# Mutating a nanobody against a RelE/ParE family toxin

The target is a type II toxin-antitoxin system RelE/ParE family toxin.

Target sequence: MKFETTPSFDGDVRRLKPAHLAEFRTVLREKFIPACDAFAKDPSTPWPASLRVKSMRAAPGIFEMTWSFSSPDGRATFEIVTVDDEPRIRWRRVGDHDVFRNP

Starting nanobody, numbered sequentially along the chain: EVQLVESGGGVVQPGGSLRLSCAASGFDIGNKFMAWYRQAAGIERELIASIGLIVLTVYVDSVKGRFTISRDNSENTMYLQMNSLRAEDTGLYYCAREGPKPGTADYWGQGTLVTVSS

Folding the sequences together gives this model.
């Protein structure tokens, strides 16, 4: 599974407080990336419940991921795009509740 | 087979610069967290910089503003640009692929030696 980012995501990351960046890196390293690796081996693999991944009603095709290591909850949005018959994760936004305004 | 091969180490004067490279094979570095570690004589390896995705970089305080971690996914290679080098930067520099837990690595390179000496 390949990953890519958007300019909006890159900007969001630069605006994260150091503690929130560390939490997001931890969530990706410990939960998200292992789940992507497992999915590549077995496409029936579910997202870990602790990531609370769900499709966004107001933005079909966009997924929200939420984690709660500290307050407020961290949130990120991504889409799954197909390039040359292979799925990629395209990261769109990261931050807190305001991610919902422009997912 | 996963392999990590470091290069670019050498002897440099204080205030100088070096660029380390880590060529990876057997996996795509673009979908892993990658890191540089440093080991001075008699001390355990310490994480100095880590990169996840393009922009998820972190540094230990002693190198912030002086070192820059980056990667080129098309060449499957990670870099460490080291500026304003100091004597305390002397050590063996390792490229690593990070495991799921912080401070864990599942693959290591052989290391490249950096000596900062007048």
């Amino acid at each position: 599974m390949k990953f890519e980012t958007t300019p909006s995501f890159d900007g969001d990351v630069r605006r994260l407080k150091p503690a929130h960046l560390a939490e997001f890196r931890t969530v990706l390293r410990e939960k998200f990336i292992p789940a992507c690796d497992a999915f590549a081996k077995d496409p029936s693999t579910p997202w870990p419940a602790s990531l609370r991944v769900k499709s966004m009603r107001a933005a079909p095709g966009i997924f929200e991921m939420t984690w709660s290591f500290s307050s407020p909850d961290g949130r990120a949005t991504f889409e799954i795009v197909t390039v040359d018959d292979e799925p990629r994760i395209r990261w769109r936004r990261v931050g807190d509740h305001d991610v919902f305004r422009n997912p | 087979e996963v392999q990590l091969v470091e290069s670019g180490g050498g002897v440099v004067q204080p205030g100088g610069s070096l660029r380390l490279s880590c060529a990876a094979s057997g996996f795509d570095i673009g979908n892993k967290f990658m890191a540089w570690y440093r080991q001075a004589a008699g001390i355990e390896r310490e994480l100095i910089a880590s990169i996840g995705l393009i922009v998820l970089t972190v540094y230990v305080d002693s190198v912030k503003g002086r070192f820059t971690i980056s990667r080129d996914n098309s060449e499957n290679t990670m870099y460490l640009q080291m500026n304003s080098l100091r004597a305390e930067d002397t050590g063996l520099y390792y490229c690593a692929r990070e495991g799921p837990k912080p401070g864990t690595a599942d693959y290591w390179g052989q290391g490249t030696l950096v000596t900062v000496s007048s």

All structures and effects on binding here are computed predictions, not measurements.

## Candidate 1: L56I

The L56I variant is predicted to bind far less avidly than the starting design, our baseline until a candidate beats it. In the binder's CDR2 loop, Leu56 rests against target Val13, Phe24 and Arg25, and its backbone hydrogen-bonds to Arg25. Isoleucine branches closer to the backbone and may fit differently, but the variant has no reliable pose to inspect.

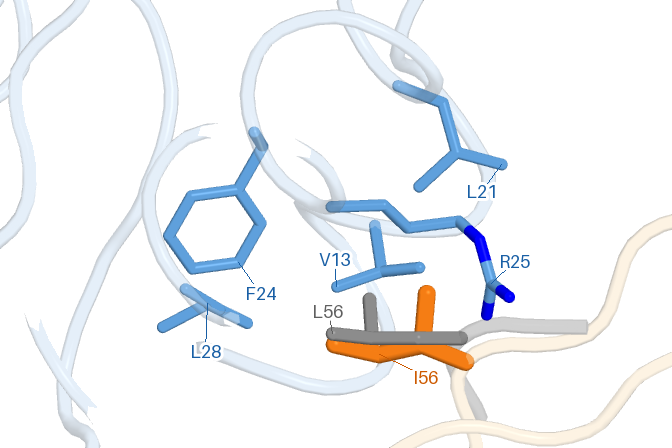
L56I near target Val13, Phe24 and Arg25, with the old side chain gray, the new one orange and target residues blue. Only one of the repeated predictions is pictured each time, with dashes for its possible hydrogen bonds; the text counts only contacts that most of the models share.

## Candidate 2: V55Y and E98F

The binder is altered by V55Y and E98F, and its predicted grip loosens sharply. Binder Val55 touches target Phe9, Asp10 and Val13, while Glu98 in CDR3 forms a salt bridge with target Arg29. The variant cannot be placed with confidence; added bulk, lost charge or both could be responsible.

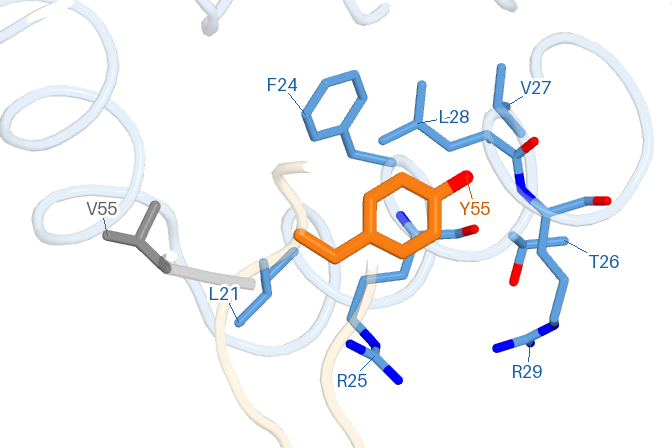
V55Y laid onto the baseline's pose, with target residues including Phe24, Arg25, Leu28 and Arg29.

## Candidate 3: T57I and P100N

Versus the baseline, T57I with P100N is predicted to bind about equally well, and neither is kept. Before and after, binder position 57 only grazes target Leu21 and Arg25, and position 100 skims target Arg29, Glu30 and Pro34. Such marginal contact probably explains the tolerance.

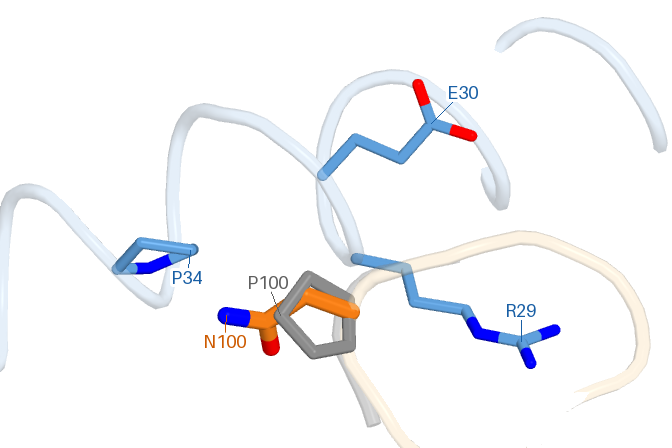
P100N beside target Arg29, Glu30 and Pro34.

## Candidate 4: N31L

For N31L, the computed change in binding is a large decrease. Asn31, in the binder's CDR1, hydrogen-bonds to the backbone of target Met1. A leucine side chain cannot make that bond, and perhaps nothing compensates in this setting. No trustworthy pose emerges.

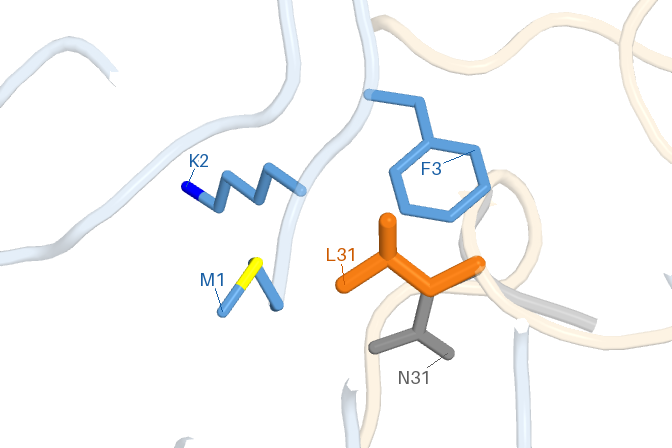
N31L beside target Met1, Lys2 and Phe3.

## Candidate 5: V58I

What V58I does to predicted binding is weaken it. Binder Val58 in CDR2 lies against target Arg25. An extra carbon might crowd the arginine here, though the variant's placement is too uncertain to tell.

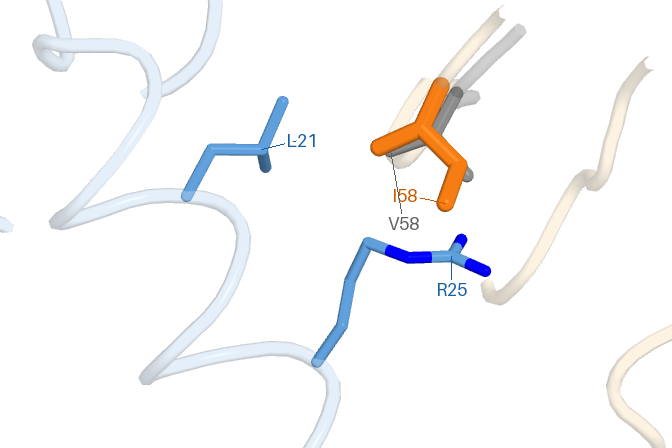
V58I beside target Leu21 and Arg25.

## Candidate 6: V55G, V58T and G99S

When V55G, V58T and G99S enter the baseline, modelled binding is essentially unchanged, so they are set aside. Binder Gly55 gives up valine's contacts with target Phe9, Asp10 and Val13. Thr58 still meets target Arg25, and position 99 still only brushes target Arg29.

Nearby, binder Ile54 gains target Thr5 and Phe9, while binder Leu53 trades target Phe9 and Trp91 for Ile33. This repacking may offset the missing valine.

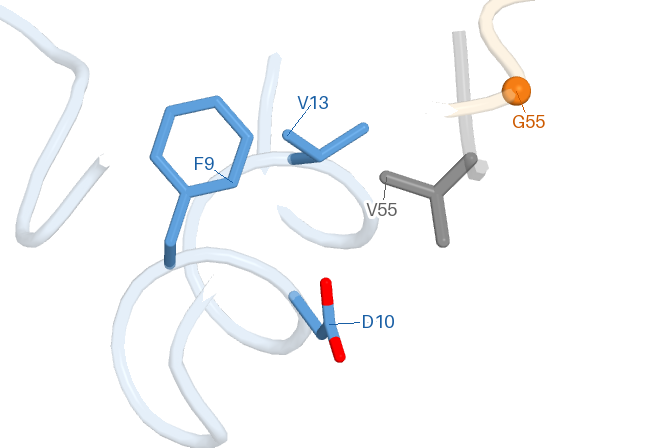
V55G beside target Phe9, Asp10 and Val13.

## Candidate 7: P102A

The P102A variant is predicted to bind more avidly, and it becomes the baseline. Binder Pro102 in CDR3 leans on target Arg29, whereas alanine scarcely reaches Arg29 and Glu30. The contacts do not explain the gain; removing proline's rigid ring may let the loop settle more comfortably.

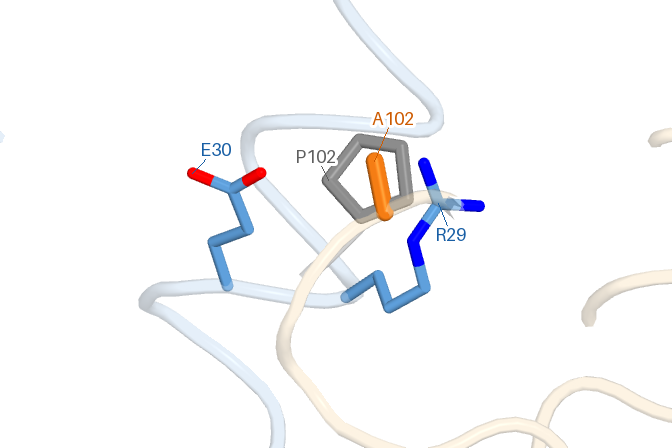
P102A beside target Arg29 and Glu30.

## Candidate 8: N31M, T57W and A102W

With N31M, T57W and A102W, the binder's predicted grip becomes much looser. Baseline Asn31 bonds to target Met1 and also touches Phe3; methionine cannot supply the same bond. The tryptophans add large rings where the binder only grazes target Leu21, Arg25, Arg29 and Glu30. No dependable pose results, and no single mutation can be blamed.

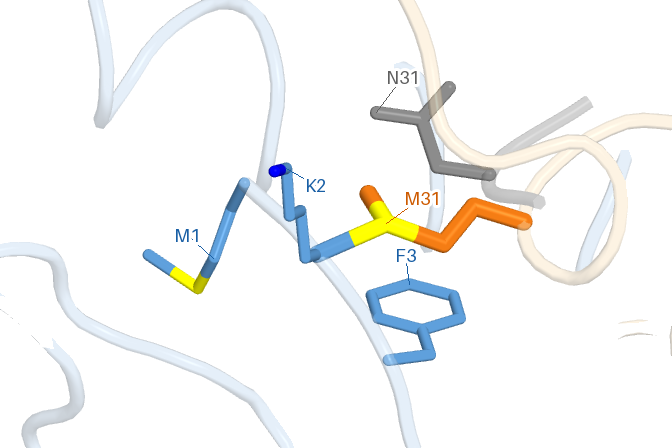
N31M beside target Met1, Lys2 and Phe3.

## Candidate 9: N31L

Versus the baseline carrying Ala102, N31L is predicted to bind far worse, again without a credible pose. The CDR3 change apparently does not make up for losing the hydrogen bond to target Met1.

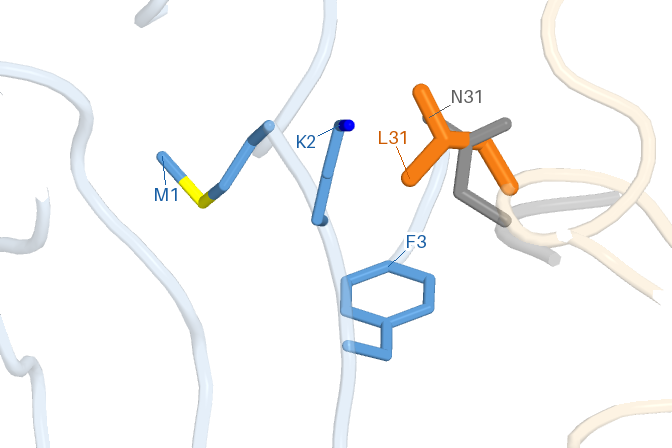
N31L with target Met1, Lys2 and Phe3.

## Candidate 10: F33G and L53M

For F33G with L53M, the computed change in binding is a steep decrease. Binder Phe33 spans target Arg25, Leu28, Arg29 and Ile33, and binder Leu53 nestles among target Phe3, Phe9, Leu28 and Trp91. Deleting the ring and substituting a more flexible chain for leucine could each disturb this largely hydrophobic packing, but the new arrangement is unresolved.

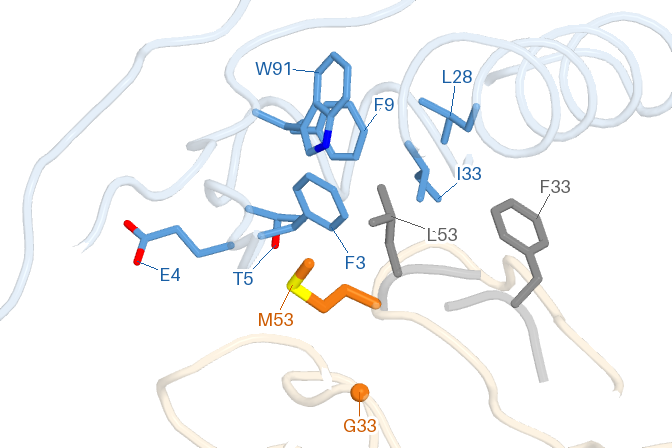
L53M and F33G with target residues including Phe3, Phe9, Leu28, Ile33 and Trp91.

## Candidate 11: N31M, I51Q and T57W

Together, N31M, I51Q and T57W greatly weaken predicted binding. The binder again loses the asparagine that bonds to target Met1. Its Ile51 and Thr57, both at the fringe of target Arg25, become polar and bulky respectively. With no reliable pose, the cause stays open.

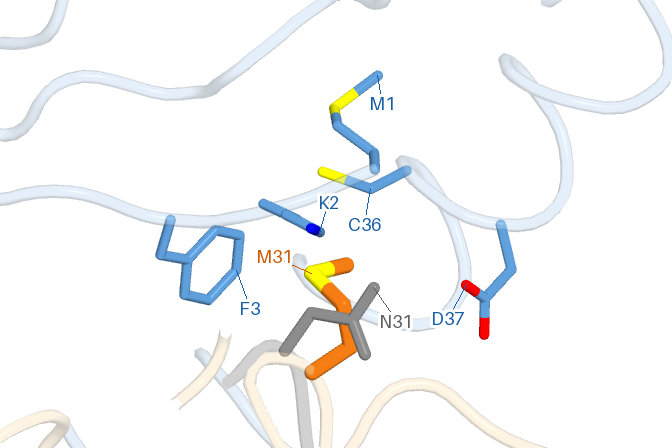
N31M with target Met1, Lys2, Phe3, Cys36 and Asp37.

## Candidate 12: N31G, I51L and L56I

When N31G, I51L and L56I are introduced, modelled binding is weakened. Binder Gly31 loses the hydrogen bond and only brushes target Met1, Phe3 and Ile33, while position 51 stays marginal to target Arg25. Binder Ile56 keeps target Phe24 and Arg25, including the backbone bond, but loses Val13 and Leu21. Thinner contact at positions 31 and 56 is a plausible cause.

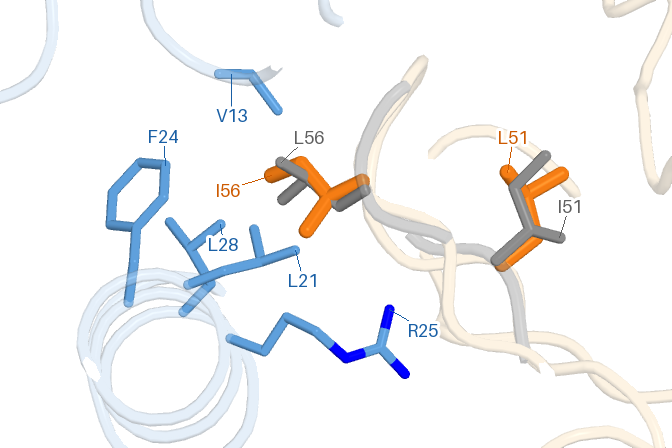
L56I and I51L near target Val13, Leu21, Phe24 and Arg25.

## Candidate 13: K32Y

The K32Y variant is expected to bind far less avidly than the baseline. Binder Lys32 in CDR1 forms a salt bridge with target Asp37, which neutral tyrosine cannot reproduce. This baseline may depend on that pairing, although the variant's own contacts cannot be read with confidence.

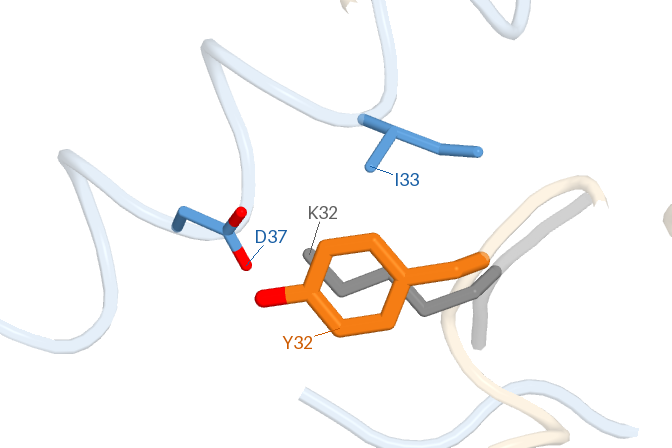
K32Y beside target Ile33 and Asp37.

## Candidate 14: N31L and G52F

The binder is altered by N31L and G52F, and its predicted grip tightens greatly. Both join Ala102 in the baseline. Binder Gly52 hardly reaches target Arg25, but Phe52 lays its ring against the hydrophobic target residues Phe3, Leu28 and Ile33. Binder Leu31 gives up the Met1 bond and rests on target Lys2 and Phe3. Meanwhile, binder Leu56 gains target Phe9, and binder Leu53 releases target Leu28.

N31L alone is strongly unfavorable on the same background, so G52F makes the difference, perhaps by forming a shared nonpolar patch around target Phe3. Whether Phe52 needs Leu31 is unknown, because G52F is not tested alone.

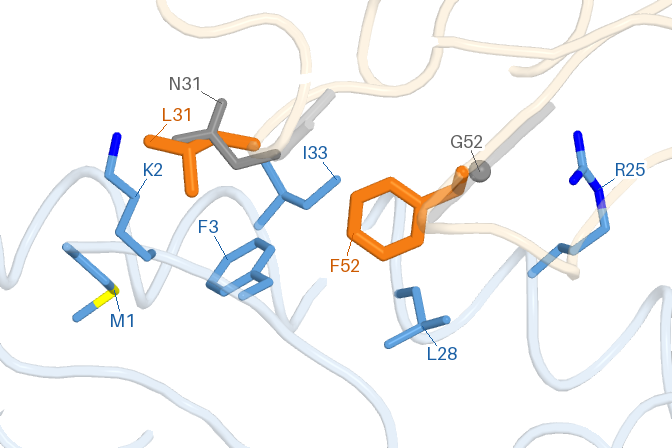
N31L and G52F near target Lys2, Phe3, Leu28 and Ile33.

## Candidate 15: L31N and V55G

Versus this baseline, L31N with V55G is expected to bind far worse. The restored binder Asn31 merely skims target Met1, Lys2, Phe3 and Ile33, without recovering its hydrogen bond. Gly55 loses target Asp10 and nearly loses Val13. Binder Leu53 and Leu56 also let go of target Phe3 and Phe9, respectively, suggesting a wider loosening that either mutation could cause.

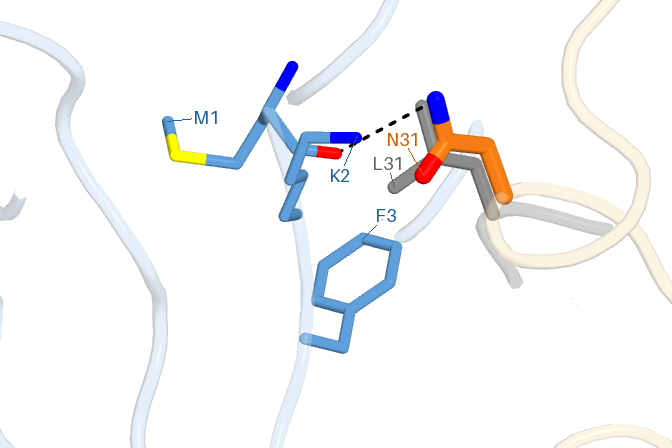
L31N beside target Met1, Lys2 and Phe3.

## Candidate 16: K32Y

For K32Y, the computed change in binding is now negligible, and the baseline keeps lysine. Binder Tyr32 replaces the salt bridge with a hydrogen bond to target Asp37 and lies against Ile33 and Asp37. Leu31 and Phe52 may steady the interface enough to make this an even trade.

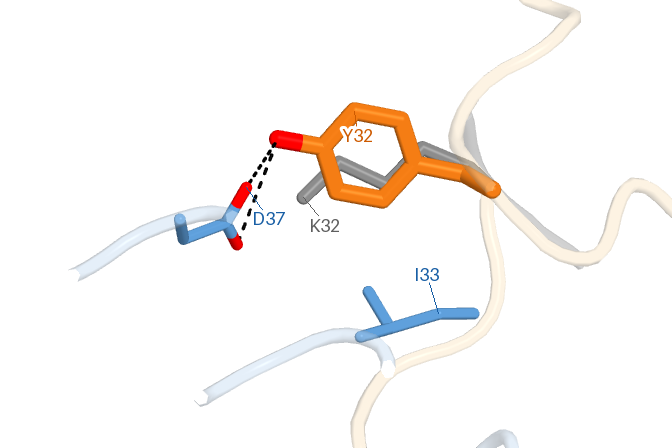
K32Y with target Ile33 and Asp37.

## Candidate 17: K32Y, L56I and V58I

When K32Y, L56I and V58I enter the baseline together, predicted binding improves, and all are kept. Binder Tyr32 again touches target Ile33 and hydrogen-bonds to Asp37. Binder Ile56 holds target Val13, Phe24 and Arg25 but loses Phe9 and the backbone bond, while Ile58, like valine, meets target Arg25.

These contacts do not explain the gain. Since K32Y alone is neutral here, one or both isoleucines probably contribute, even though each is unfavorable in the starting design.

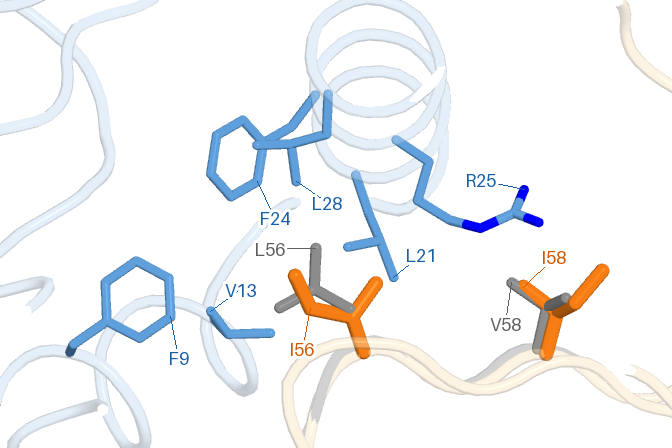
L56I and V58I near target Phe9, Val13, Phe24 and Arg25.

## The resulting design

Candidate 17 is the overall best and is predicted to bind far better than the start. It carries N31L, K32Y, G52F, L56I, V58I and P102A.

Final sequence: EVQLVESGGGVVQPGGSLRLSCAASGFDIGLYFMAWYRQAAGIERELIASIFLIVITIYVDSVKGRFTISRDNSENTMYLQMNSLRAEDTGLYYCAREGPKAGTADYWGQGTLVTVSS

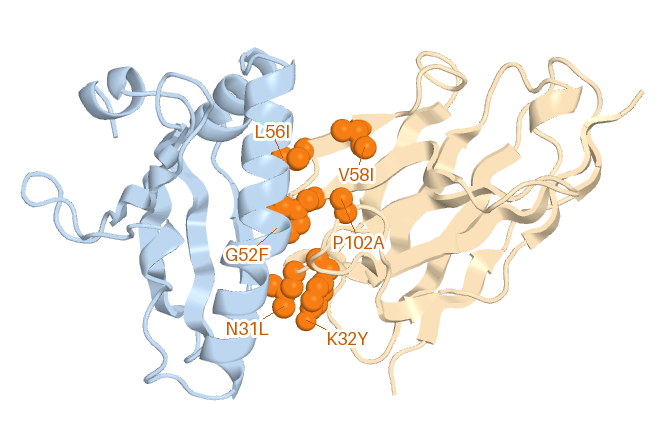
The whole final complex, with the target pale blue, the binder pale orange and side chains that differ from the start as orange spheres.

## What this target wants from a binder

The predictions favor a hydrophobic center built from CDR1 and CDR2. Aromatic rings at binder positions 33 and 52 cover target Leu28 and Ile33, while binder Leu53 reaches target Phe3, Thr5, Phe9 and Trp91. Branched aliphatic side chains at positions 55, 56 and 58 extend the packing across target Val13, Phe24 and Arg25.

At the rim, binder Asp28 pairs with target Lys2, and position 32 offers target Asp37 a partner: lysine, or tyrosine once Leu31 and Phe52 are present. Position 31 favors asparagine alongside Gly52 but accommodates leucine alongside Phe52. In CDR3, alanine is preferred to proline at 102.

The predictions discourage combinations that strip the ring from position 33 or put large aromatics at 55, 57, 98 or 102, though none of these changes is isolated. They also warn against discarding a mutation after one test: N31L, K32Y, L56I and V58I each weaken predicted binding alone on an earlier baseline, yet all appear in the best design.